User: What kind of surface does the binder cover on this target, a DUF86 domain-containing protein from a Calditrichota bacterium?

The target sequence is: MSQRNEIYVVDILHAARLVQSFLLNVDRGAFDRDIMRQSAVIHQLMVIGEAAKHISQQFKDDHPEVPWKDMAGMRDILIHAYRRINLDEVWSAAKVHVPDLIRQIEPLMPSNQ

The starting design, a 92-residue minibinder, is: MSLLEELVELLEEIFDSDDEEVLEKLKKKLKKLAEKFSKKQGNEKIIAFIDSDGTIEDFHEDVDFEDEEDQIIYAWIVILFHYLRWRLNRRR

Co-folded model of the target and the binder:
């Protein structure tokens, strides 16, 4: 694994864990009313998507179980909502897709493997 | 052009660029847009957050806007500053 790929894998996992932390014991209604929490979650989803974009295609091909396409899509969700934030898509990414990507990318952590 | 429209154009430029020099210029543009928004709202906390280059947690007061458009503008200003900070730190 190249050093550049390792840096972005670490970024993805760290950002994904922050998303879970920000939503711990937070229901959808509370999320909808808390613009600072929304901003924190959205920021980390953008980091996940941008970091995934920088990982080499060869590395992605070597690890097809990781949902690379879903990660790249996280950034695109936010771009397409430029006139209003689509909270359904943000919530779905954070609560459905983030736990899955954590499970799949954790084994790729350079310092813990 | 409205502040939201300026923000959307800026967001698109940020997502389309990989050039550090361009991203630094876009960060300055975002700061100017945040200053316009802060003046319109009479709320210095938007400016202070930007100048501190801090995390989202450094913005401690509950900021509540009755106008939905203003809430969207505020949220994107915060998001894009943190995002640009992360992007630029990866270039160093």
């Amino acid at each position: 694994m190249s050093q550049r790929n390792e840096i972005y894998v670490v970024d993805i996992l760290h950002a994904a864990r922050l998303v879970q932390s920000f939503l711990l014991n937070v229901d959808r209604g509370a999320f909808d009313r808390d613009i600072m929490r929304q901003s924190a979650v959205i920021h980390q989803l953008m980091v996940i998507g941008e970091a995934a974009k920088h990982i080499s295609q060869q590395f992605k091909d070597d690890h097809p179980e990781v949902p690379w396409k879903d990660m790249a899509g996280m950034r695109d969700i936010l771009i397409h909502a430029y006139r209003r934030i689509n909270l359904d898509e943000v919530w779905s990414a954070a609560k459905v897709h983030v736990p899955d990507l954590i499970r799949q990318i954790e084994p790729l952590m350079p310092s813990n493997q | 052009m409205s502040l939201l429209e300026e923000l959307v154009e800026l967001l698109e430029e940020i997502f389309d660029s990989d050039d550090e020099e361009v991203l630094e210029k876009l960060k300055k543009k975002l700061k100017k847009l945040a200053e316009k928004f802060s003046k319109k709202q009479g709320n210095e906390k938007i400016i202070a957050f930007i100048d501190s280059d801090g995390t989202i947690e450094d913005f401690h007061e509950d900021v509540d806007f009755e106008d939905e458009e203003d809430q969207i503008i505020y949220a994107w200003i915060v998001i894009l500053f943190h995002y640009l900070r992360w992007r630029l730190n990866r270039r160093r």

Model: The surface is mostly helical, with an adjoining loop, and it mixes nonpolar side chains with polar and charged ones. All structures and effects on binding here come from computation rather than experiment. The starting design has no reliably predicted position on the target.

User: What happens in the first step, with Val8Thr, Phe15Met and Tyr74Asn in the binder?

Model: Predicted binding stays about the same. There are no dependable old contacts for comparison, but Met15, in the binder's first helix, rests against target Arg75 and Ile79 and hydrogen-bonds to Arg75 through the backbone. Binder Thr8 only grazes target Arg83, and binder Asn74, in the fourth helix, makes no lasting contact. The starting sequence remains the working design.

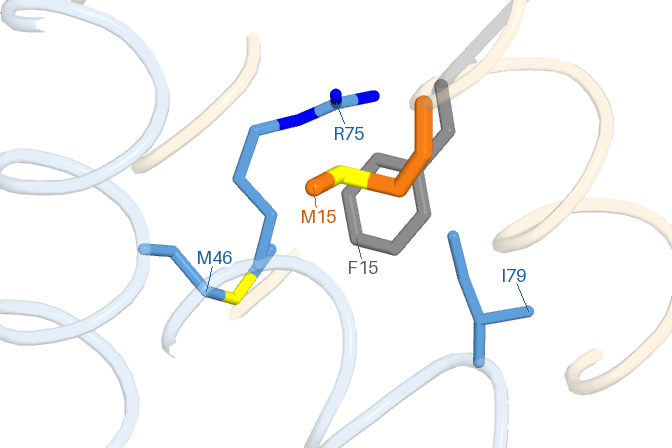
Binder Phe15Met near target Met46, Arg75 and Ile79, with the old side chain gray, the new one orange and target residues blue. Throughout, dashed lines are the polar contacts of just the one model drawn; some don't hold up in repeat predictions, and the text doesn't count them.

User: How about Val63Tyr in a binder loop, with Tyr83Met in the fourth helix?

Model: This pair is predicted to bind more weakly and is dropped. One mutation adds an aromatic ring and the other removes one, but neither version docks reliably, so contacts cannot explain the loss.

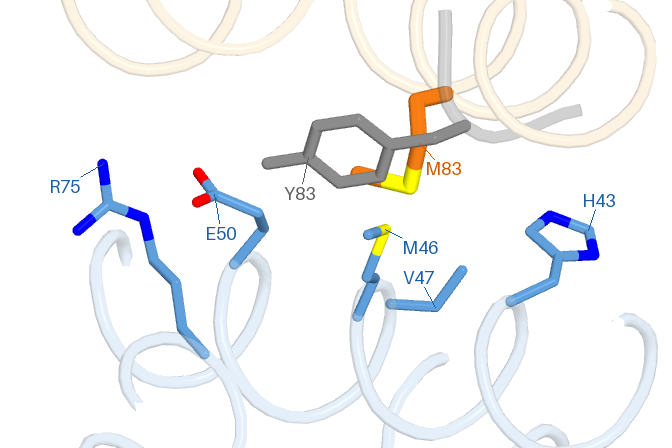
Binder Tyr83Met with target His43, Met46, Val47, Glu50 and Arg75.

User: And His82Asp in the fourth helix, with Arg90Tyr near the binder's end?

Model: The result is expected to be a weaker binder. Both mutations shift the binder's charge in the negative direction, but its placement is too uncertain to tie that to any target residue. Neither is kept.

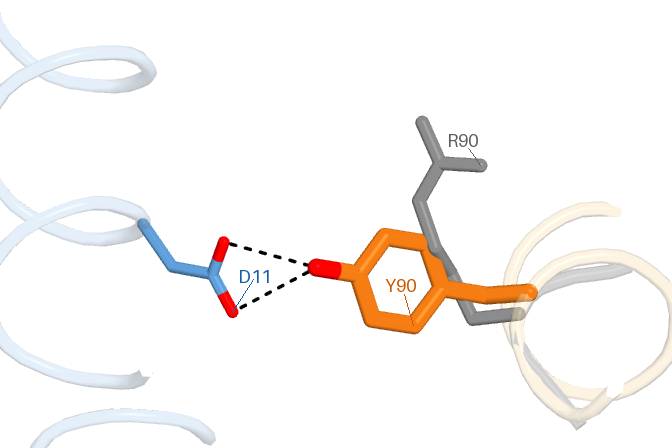
Binder Arg90Tyr and target Asp11, with the old binder overlaid on the new pose.

User: What do Glu57Ile, Tyr83Ser and Arg90His do together?

Model: They are predicted to make the design bind more weakly, and are set aside. Two binder loop positions give up charged side chains, and a large helix residue becomes small and polar. With no trustworthy pose, the cause stays open.

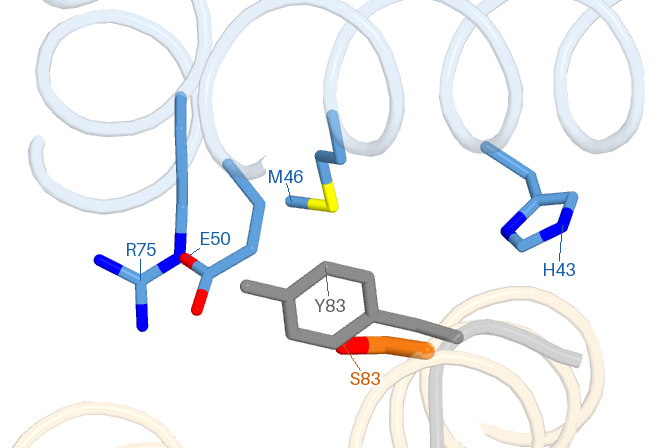
Binder Tyr83Ser beside target His43, Met46, Glu50 and Arg75.

User: What about Tyr83Met alone?

Model: It too is expected to give a weaker binder, so tyrosine stays. This isolates a cost at binder position 83. Perhaps a flat, rigid ring suits it better than flexible methionine or small serine, though no reliable contacts show this.

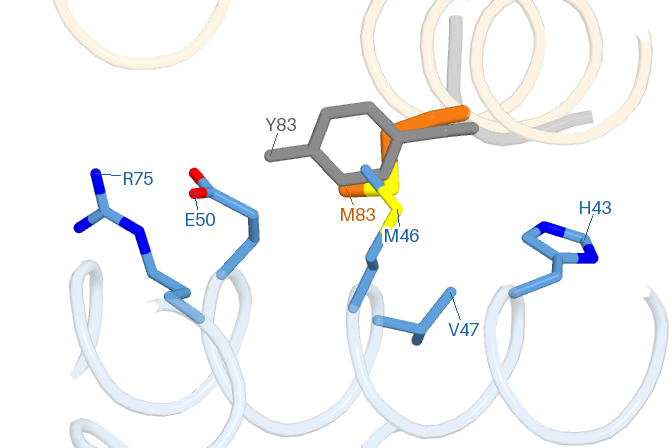
Binder Tyr83Met among target His43, Met46, Val47, Glu50 and Arg75.

User: How does the binder respond to Val8Tyr, Ile72Asp and Trp86Asn?

Model: It is predicted to bind more weakly. The first helix gains bulk, while the fourth trades two hydrophobic side chains for short polar ones. Docking is uncertain before and after, so none can be singled out, and all are discarded.

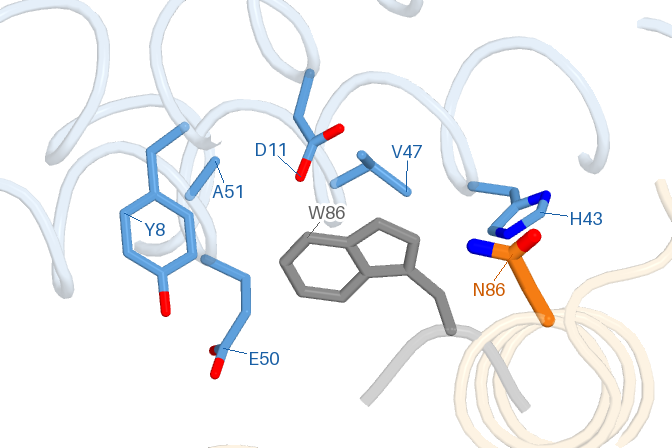
Binder Trp86Asn with target Tyr8, Asp11, Val47, Glu50 and Ala51.

User: What follows from Asp18Glu and Phe59Lys, both in binder loops?

Model: Predicted binding hardly moves. One mutation lengthens an acid and the other swaps a ring for a positive charge, but the binder still finds no definite position. The working design is unchanged.

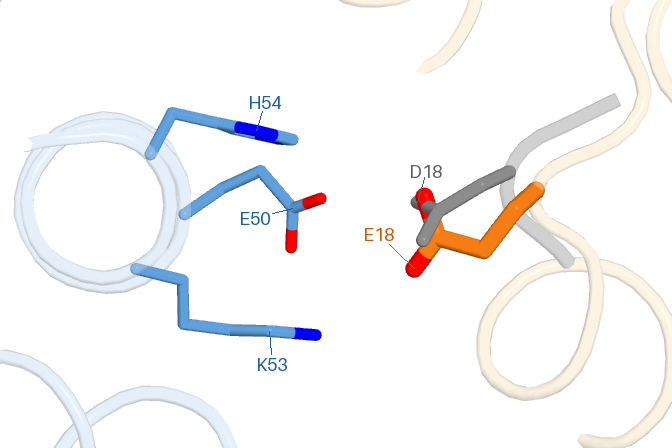
Binder Asp18Glu near target Glu50, Lys53 and His54.

User: And Glu5Trp in the first helix, with Tyr74Phe in the fourth?

Model: The design is expected to bind about as well as before. Both mutations make the binder more hydrophobic, yet no reliable interface emerges, and neither is carried forward.

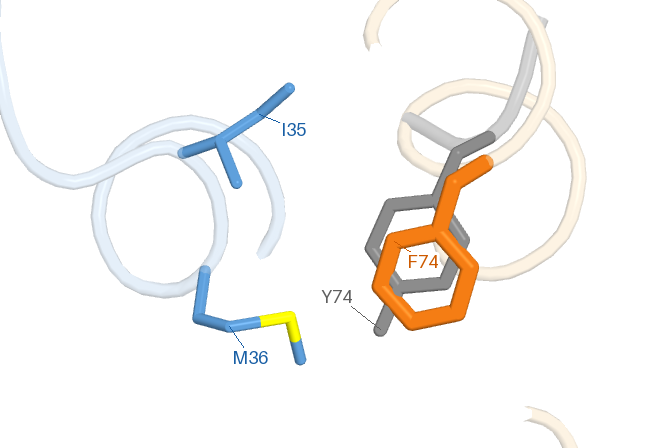
Binder Tyr74Phe beside target Ile35 and Met36.

User: Does Leu4Ile, early in the first helix, change anything?

Model: No real change in binding is predicted. Isoleucine has leucine's size with its branch nearer the backbone, and here it keeps no consistent contact with the target. Leucine stays.

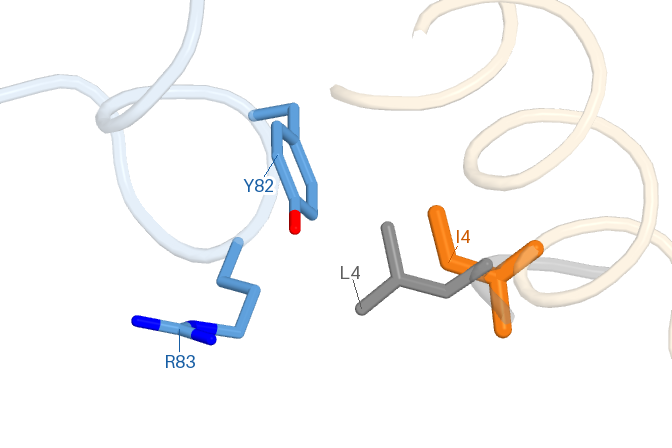
Binder Leu4Ile near target Tyr82 and Arg83.

User: What about Ile56Arg, in a binder loop?

Model: Predicted binding is again level with the working design, which keeps its isoleucine. Replacing a nonpolar side chain with a long cationic one is a big chemical change, but without a settled pose it says little about this position.

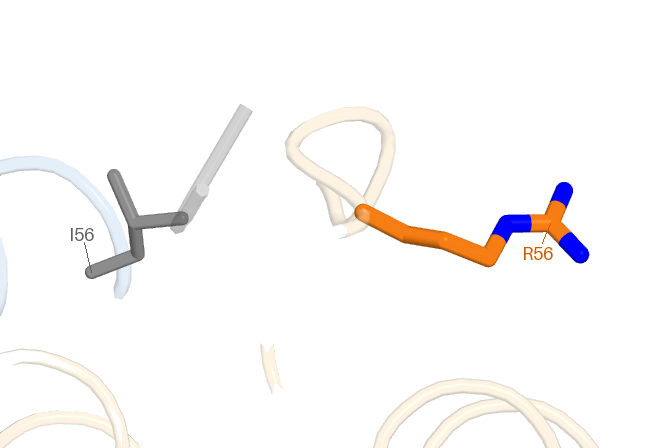
Binder Ile56Arg, with the old binder overlaid on the new pose and no target residue close enough to draw.

User: How does Glu6Gln, in the first helix, fare?

Model: It is predicted to bind more tightly and becomes the working design. The mutation removes a negative charge while preserving shape. Binder Gln6 has no persistent contact with the target, so its contacts don't explain the gain, and the effect may be indirect.

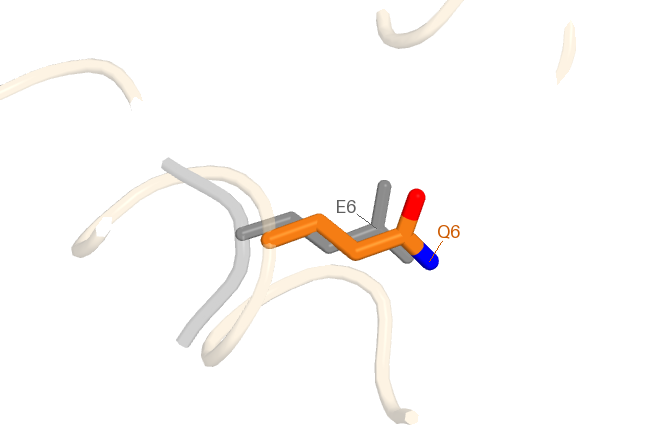
Binder Glu6Gln, with no target residue close enough to draw.

User: Building on that, what do His60Phe and Tyr83Phe do?

Model: Together they are expected to make a much stronger binder, and both join the working design. In a binder loop, His60 has no stable contact, whereas Phe60 lies against target Ile35, Met36 and Ser39. Binder Tyr83 packs against target Met46 and Glu50 and hydrogen-bonds to Glu50. Phenylalanine gives up that bond, keeps the packing and adds target Val47.

Elsewhere, binder Glu57 now meets target Met36, binder Ile79 meets target His43, and binder Trp86 meets target Tyr8. Better burial of nonpolar surface is a plausible reason for the gain, though the credit cannot be divided between the mutations.

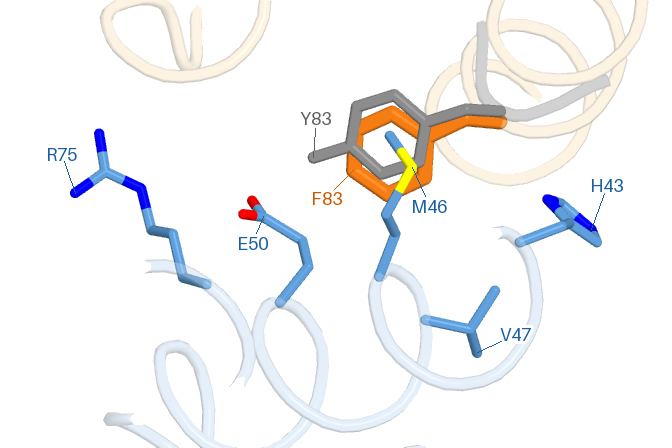
Binder Tyr83Phe among target His43, Met46, Val47, Glu50 and Arg75.

User: What happens with Ile72Glu, Trp76Arg and Trp86Tyr, all in the fourth helix?

Model: The design is predicted to bind far more tightly, and it becomes the working design. Binder Ile72 has no regular partner, while Glu72 lies against target Arg84 and Ile85 and hydrogen-bonds to the Ile85 backbone. Binder Trp76 rests on that same Ile85, and Arg76 instead bonds to the backbone of target Ala81. Binder Trp86 covers target Tyr8, Asp11, Val47, Glu50 and Ala51. The smaller Tyr86 lets go of Tyr8 and Ala51 but adds a hydrogen bond to Asp11.

The pose also shifts. Binder Glu68 forms a salt bridge with target Arg84, binder Leu11 reaches target Ile79, and binder Glu57 moves from target Met36 to Phe22. Binder Val8 leaves target Tyr82, and binder Phe60 leaves target Ile35. The gain may come from giving the target loop's backbone and target Asp11 polar partners, but no mutation is tested separately.

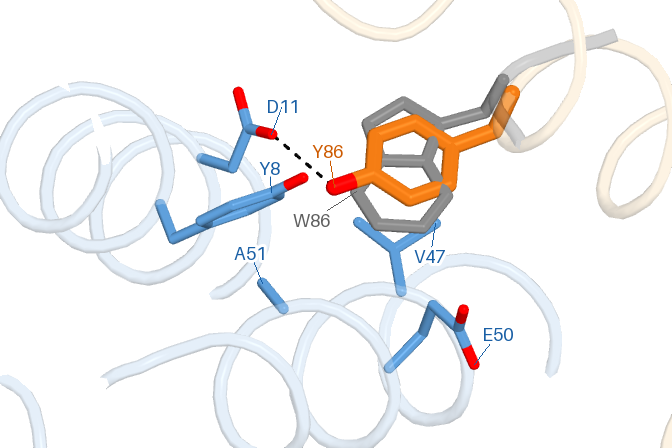
Binder Trp86Tyr with target Tyr8, Asp11, Val47, Glu50 and Ala51.

User: What does Glu57Met do in the binder loop beside target Phe22?

Model: It is expected to produce a much weaker binder and is not kept. Methionine retains glutamate's contact with target Phe22 and adds Arg37 and Ala40, and binder Val8 regains target Tyr82. However, binder Glu72 loses its packing on target Arg84 and its bond to the Ile85 backbone, and binder Ala75 leaves target Ile35. The local gain seems to cost more valuable interactions elsewhere.

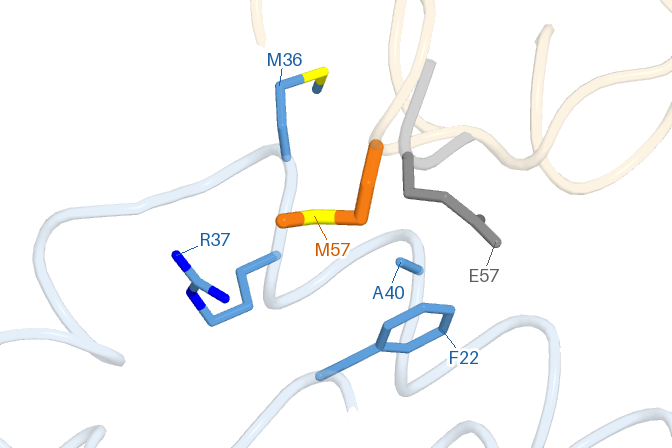
Binder Glu57Met near target Phe22, Met36, Arg37 and Ala40.

User: How about Ile14Val in the first helix, with Ala75Gly in the fourth?

Model: Much weaker binding is predicted, so the working design stands. Binder position 14 has no sustained target contact either way. Binder Ala75 sits against target Ile35, whereas glycine merely brushes target Ser39. Binder Leu4 also loses target Arg83, and binder Leu80 loses target Leu78. Glycine removes a methyl group and tends to destabilize helices, but the smaller valine could also disturb the binder's own packing.

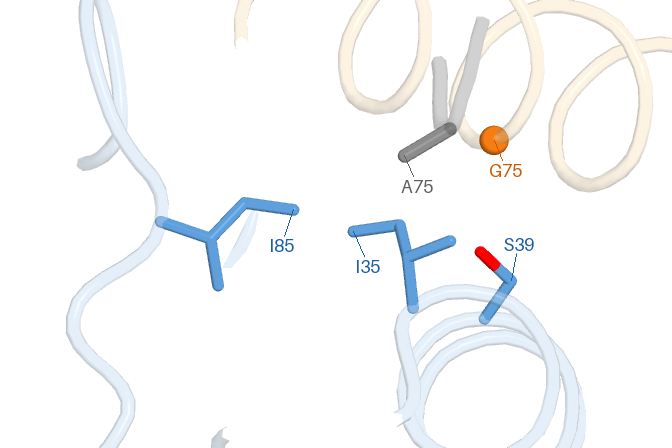
Binder Ala75Gly with target Ile35, Ser39 and Ile85.

User: And Glu9Asp, Lys27Gln and Arg87Ile?

Model: That combination is expected to be a weaker binder and is dropped. Binder positions 9 and 27, in the first two helices, have no steady contacts before or after. In the fourth helix, Arg87 forms a salt bridge with target Glu50, although it lies near the like-charged target Arg75. Isoleucine still touches Glu50 but has neither charge interaction.

The pose shifts, bringing binder Val8 onto target Tyr82 and Arg83 while breaking the bridge from binder Glu68 to target Arg84. The lost salt bridges may explain the decline, though the other two mutations could contribute.

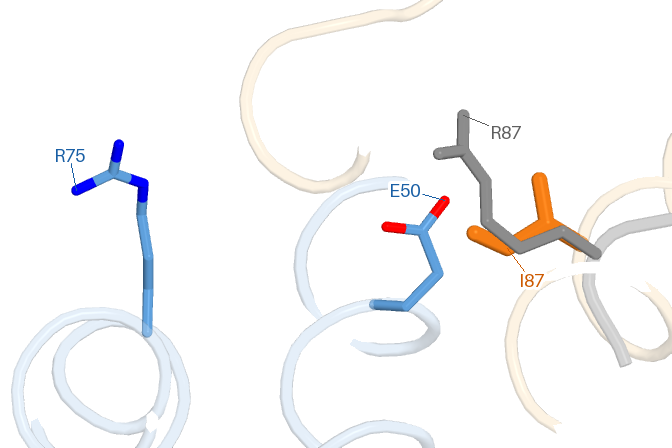
Binder Arg87Ile between target Glu50 and Arg75.

User: What is the effect of Ile79Thr in the fourth helix?

Model: The design is predicted to bind far more weakly, so isoleucine stays. Binder Ile79 nestles among target Ser39, Ile42, Met46 and Leu78, while the smaller, more polar threonine touches only target His43. Binder Leu11 loses target Leu78, and the bridge from binder Glu68 to target Arg84 breaks. New interactions, including a salt bridge from binder Glu12 to target Arg83, do not compensate. This largely nonpolar patch appears to need a hydrophobic side chain that fills it.

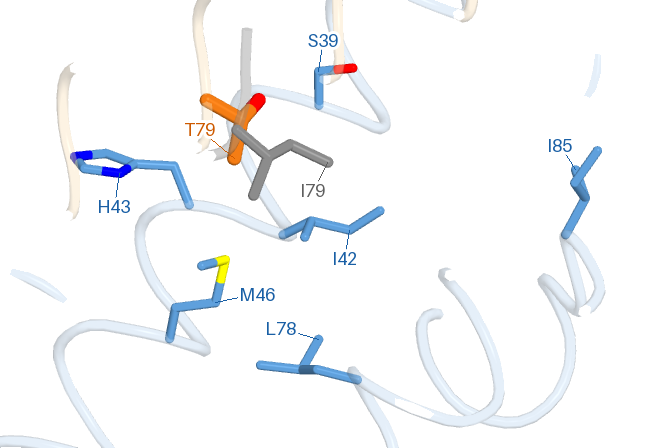
Binder Ile79Thr among target Ser39, Ile42, His43, Met46 and Leu78.

User: And His82Asn, one turn further along?

Model: A weaker binder is expected, and histidine is retained. Both side chains lie against target His43. Binder Phe60 gains target Phe22, while binder Leu80 loses target Leu78. A ring may fit against His43 better than a small amide, which agrees with the earlier decline involving His82Asp, though the contacts leave this uncertain.

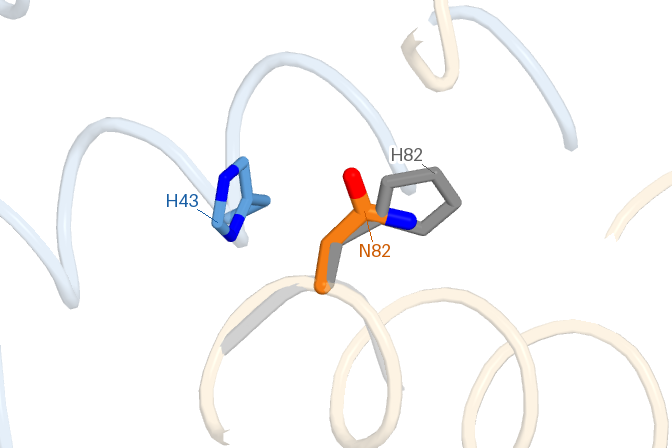
Binder His82Asn beside target His43.

User: Which design is best overall?

Model: It is the one carrying Glu6Gln, His60Phe, Ile72Glu, Trp76Arg, Tyr83Phe and Trp86Tyr. It is predicted to bind far more tightly than the start, with a confidently modelled interface.

Its sequence is: MSLLEQLVELLEEIFDSDDEEVLEKLKKKLKKLAEKFSKKQGNEKIIAFIDSDGTIEDFFEDVDFEDEEDQEIYARIVILFHFLRYRLNRRR

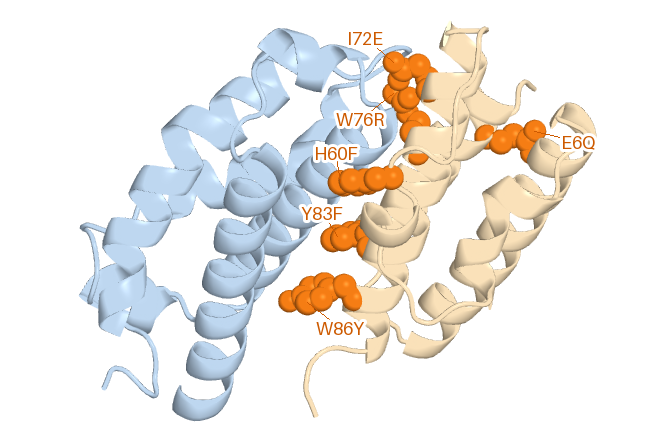
The whole final complex, with the target pale blue, the binder pale orange and side chains that differ from the start as orange spheres.

User: So what does this target want from a binder?

Model: The predictions favor a hydrophobic center with polar partners at its edges. The binder's fourth helix carries much of the interface: Ile79 against target Ile42, Met46 and Leu78, Phe83 against target Met46 and Glu50, His82 against target His43, and Ala75 against target Ile35. Binder Leu11 and Phe15 add nonpolar cover around target Ile79, and binder Phe60 covers target Met36, Arg37 and Ala40.

At the edges, the favored design pairs binder Glu68 with target Arg84 and binder Arg87 with target Glu50. It also has hydrogen bonds from binder Glu72 and Arg76 to the target loop's backbone, and from binder Tyr86 to target Asp11. Much of this evidence comes from combined mutations or from contacts alone.

Single mutations argue against binder Ile79Thr, His82Asn, Tyr83Met and Glu57Met, and combinations cast doubt on Ala75Gly and Arg87Ile. Overall, the predictions favor keeping the center filled and avoiding extra local packing that sacrifices the polar links to the target's loop.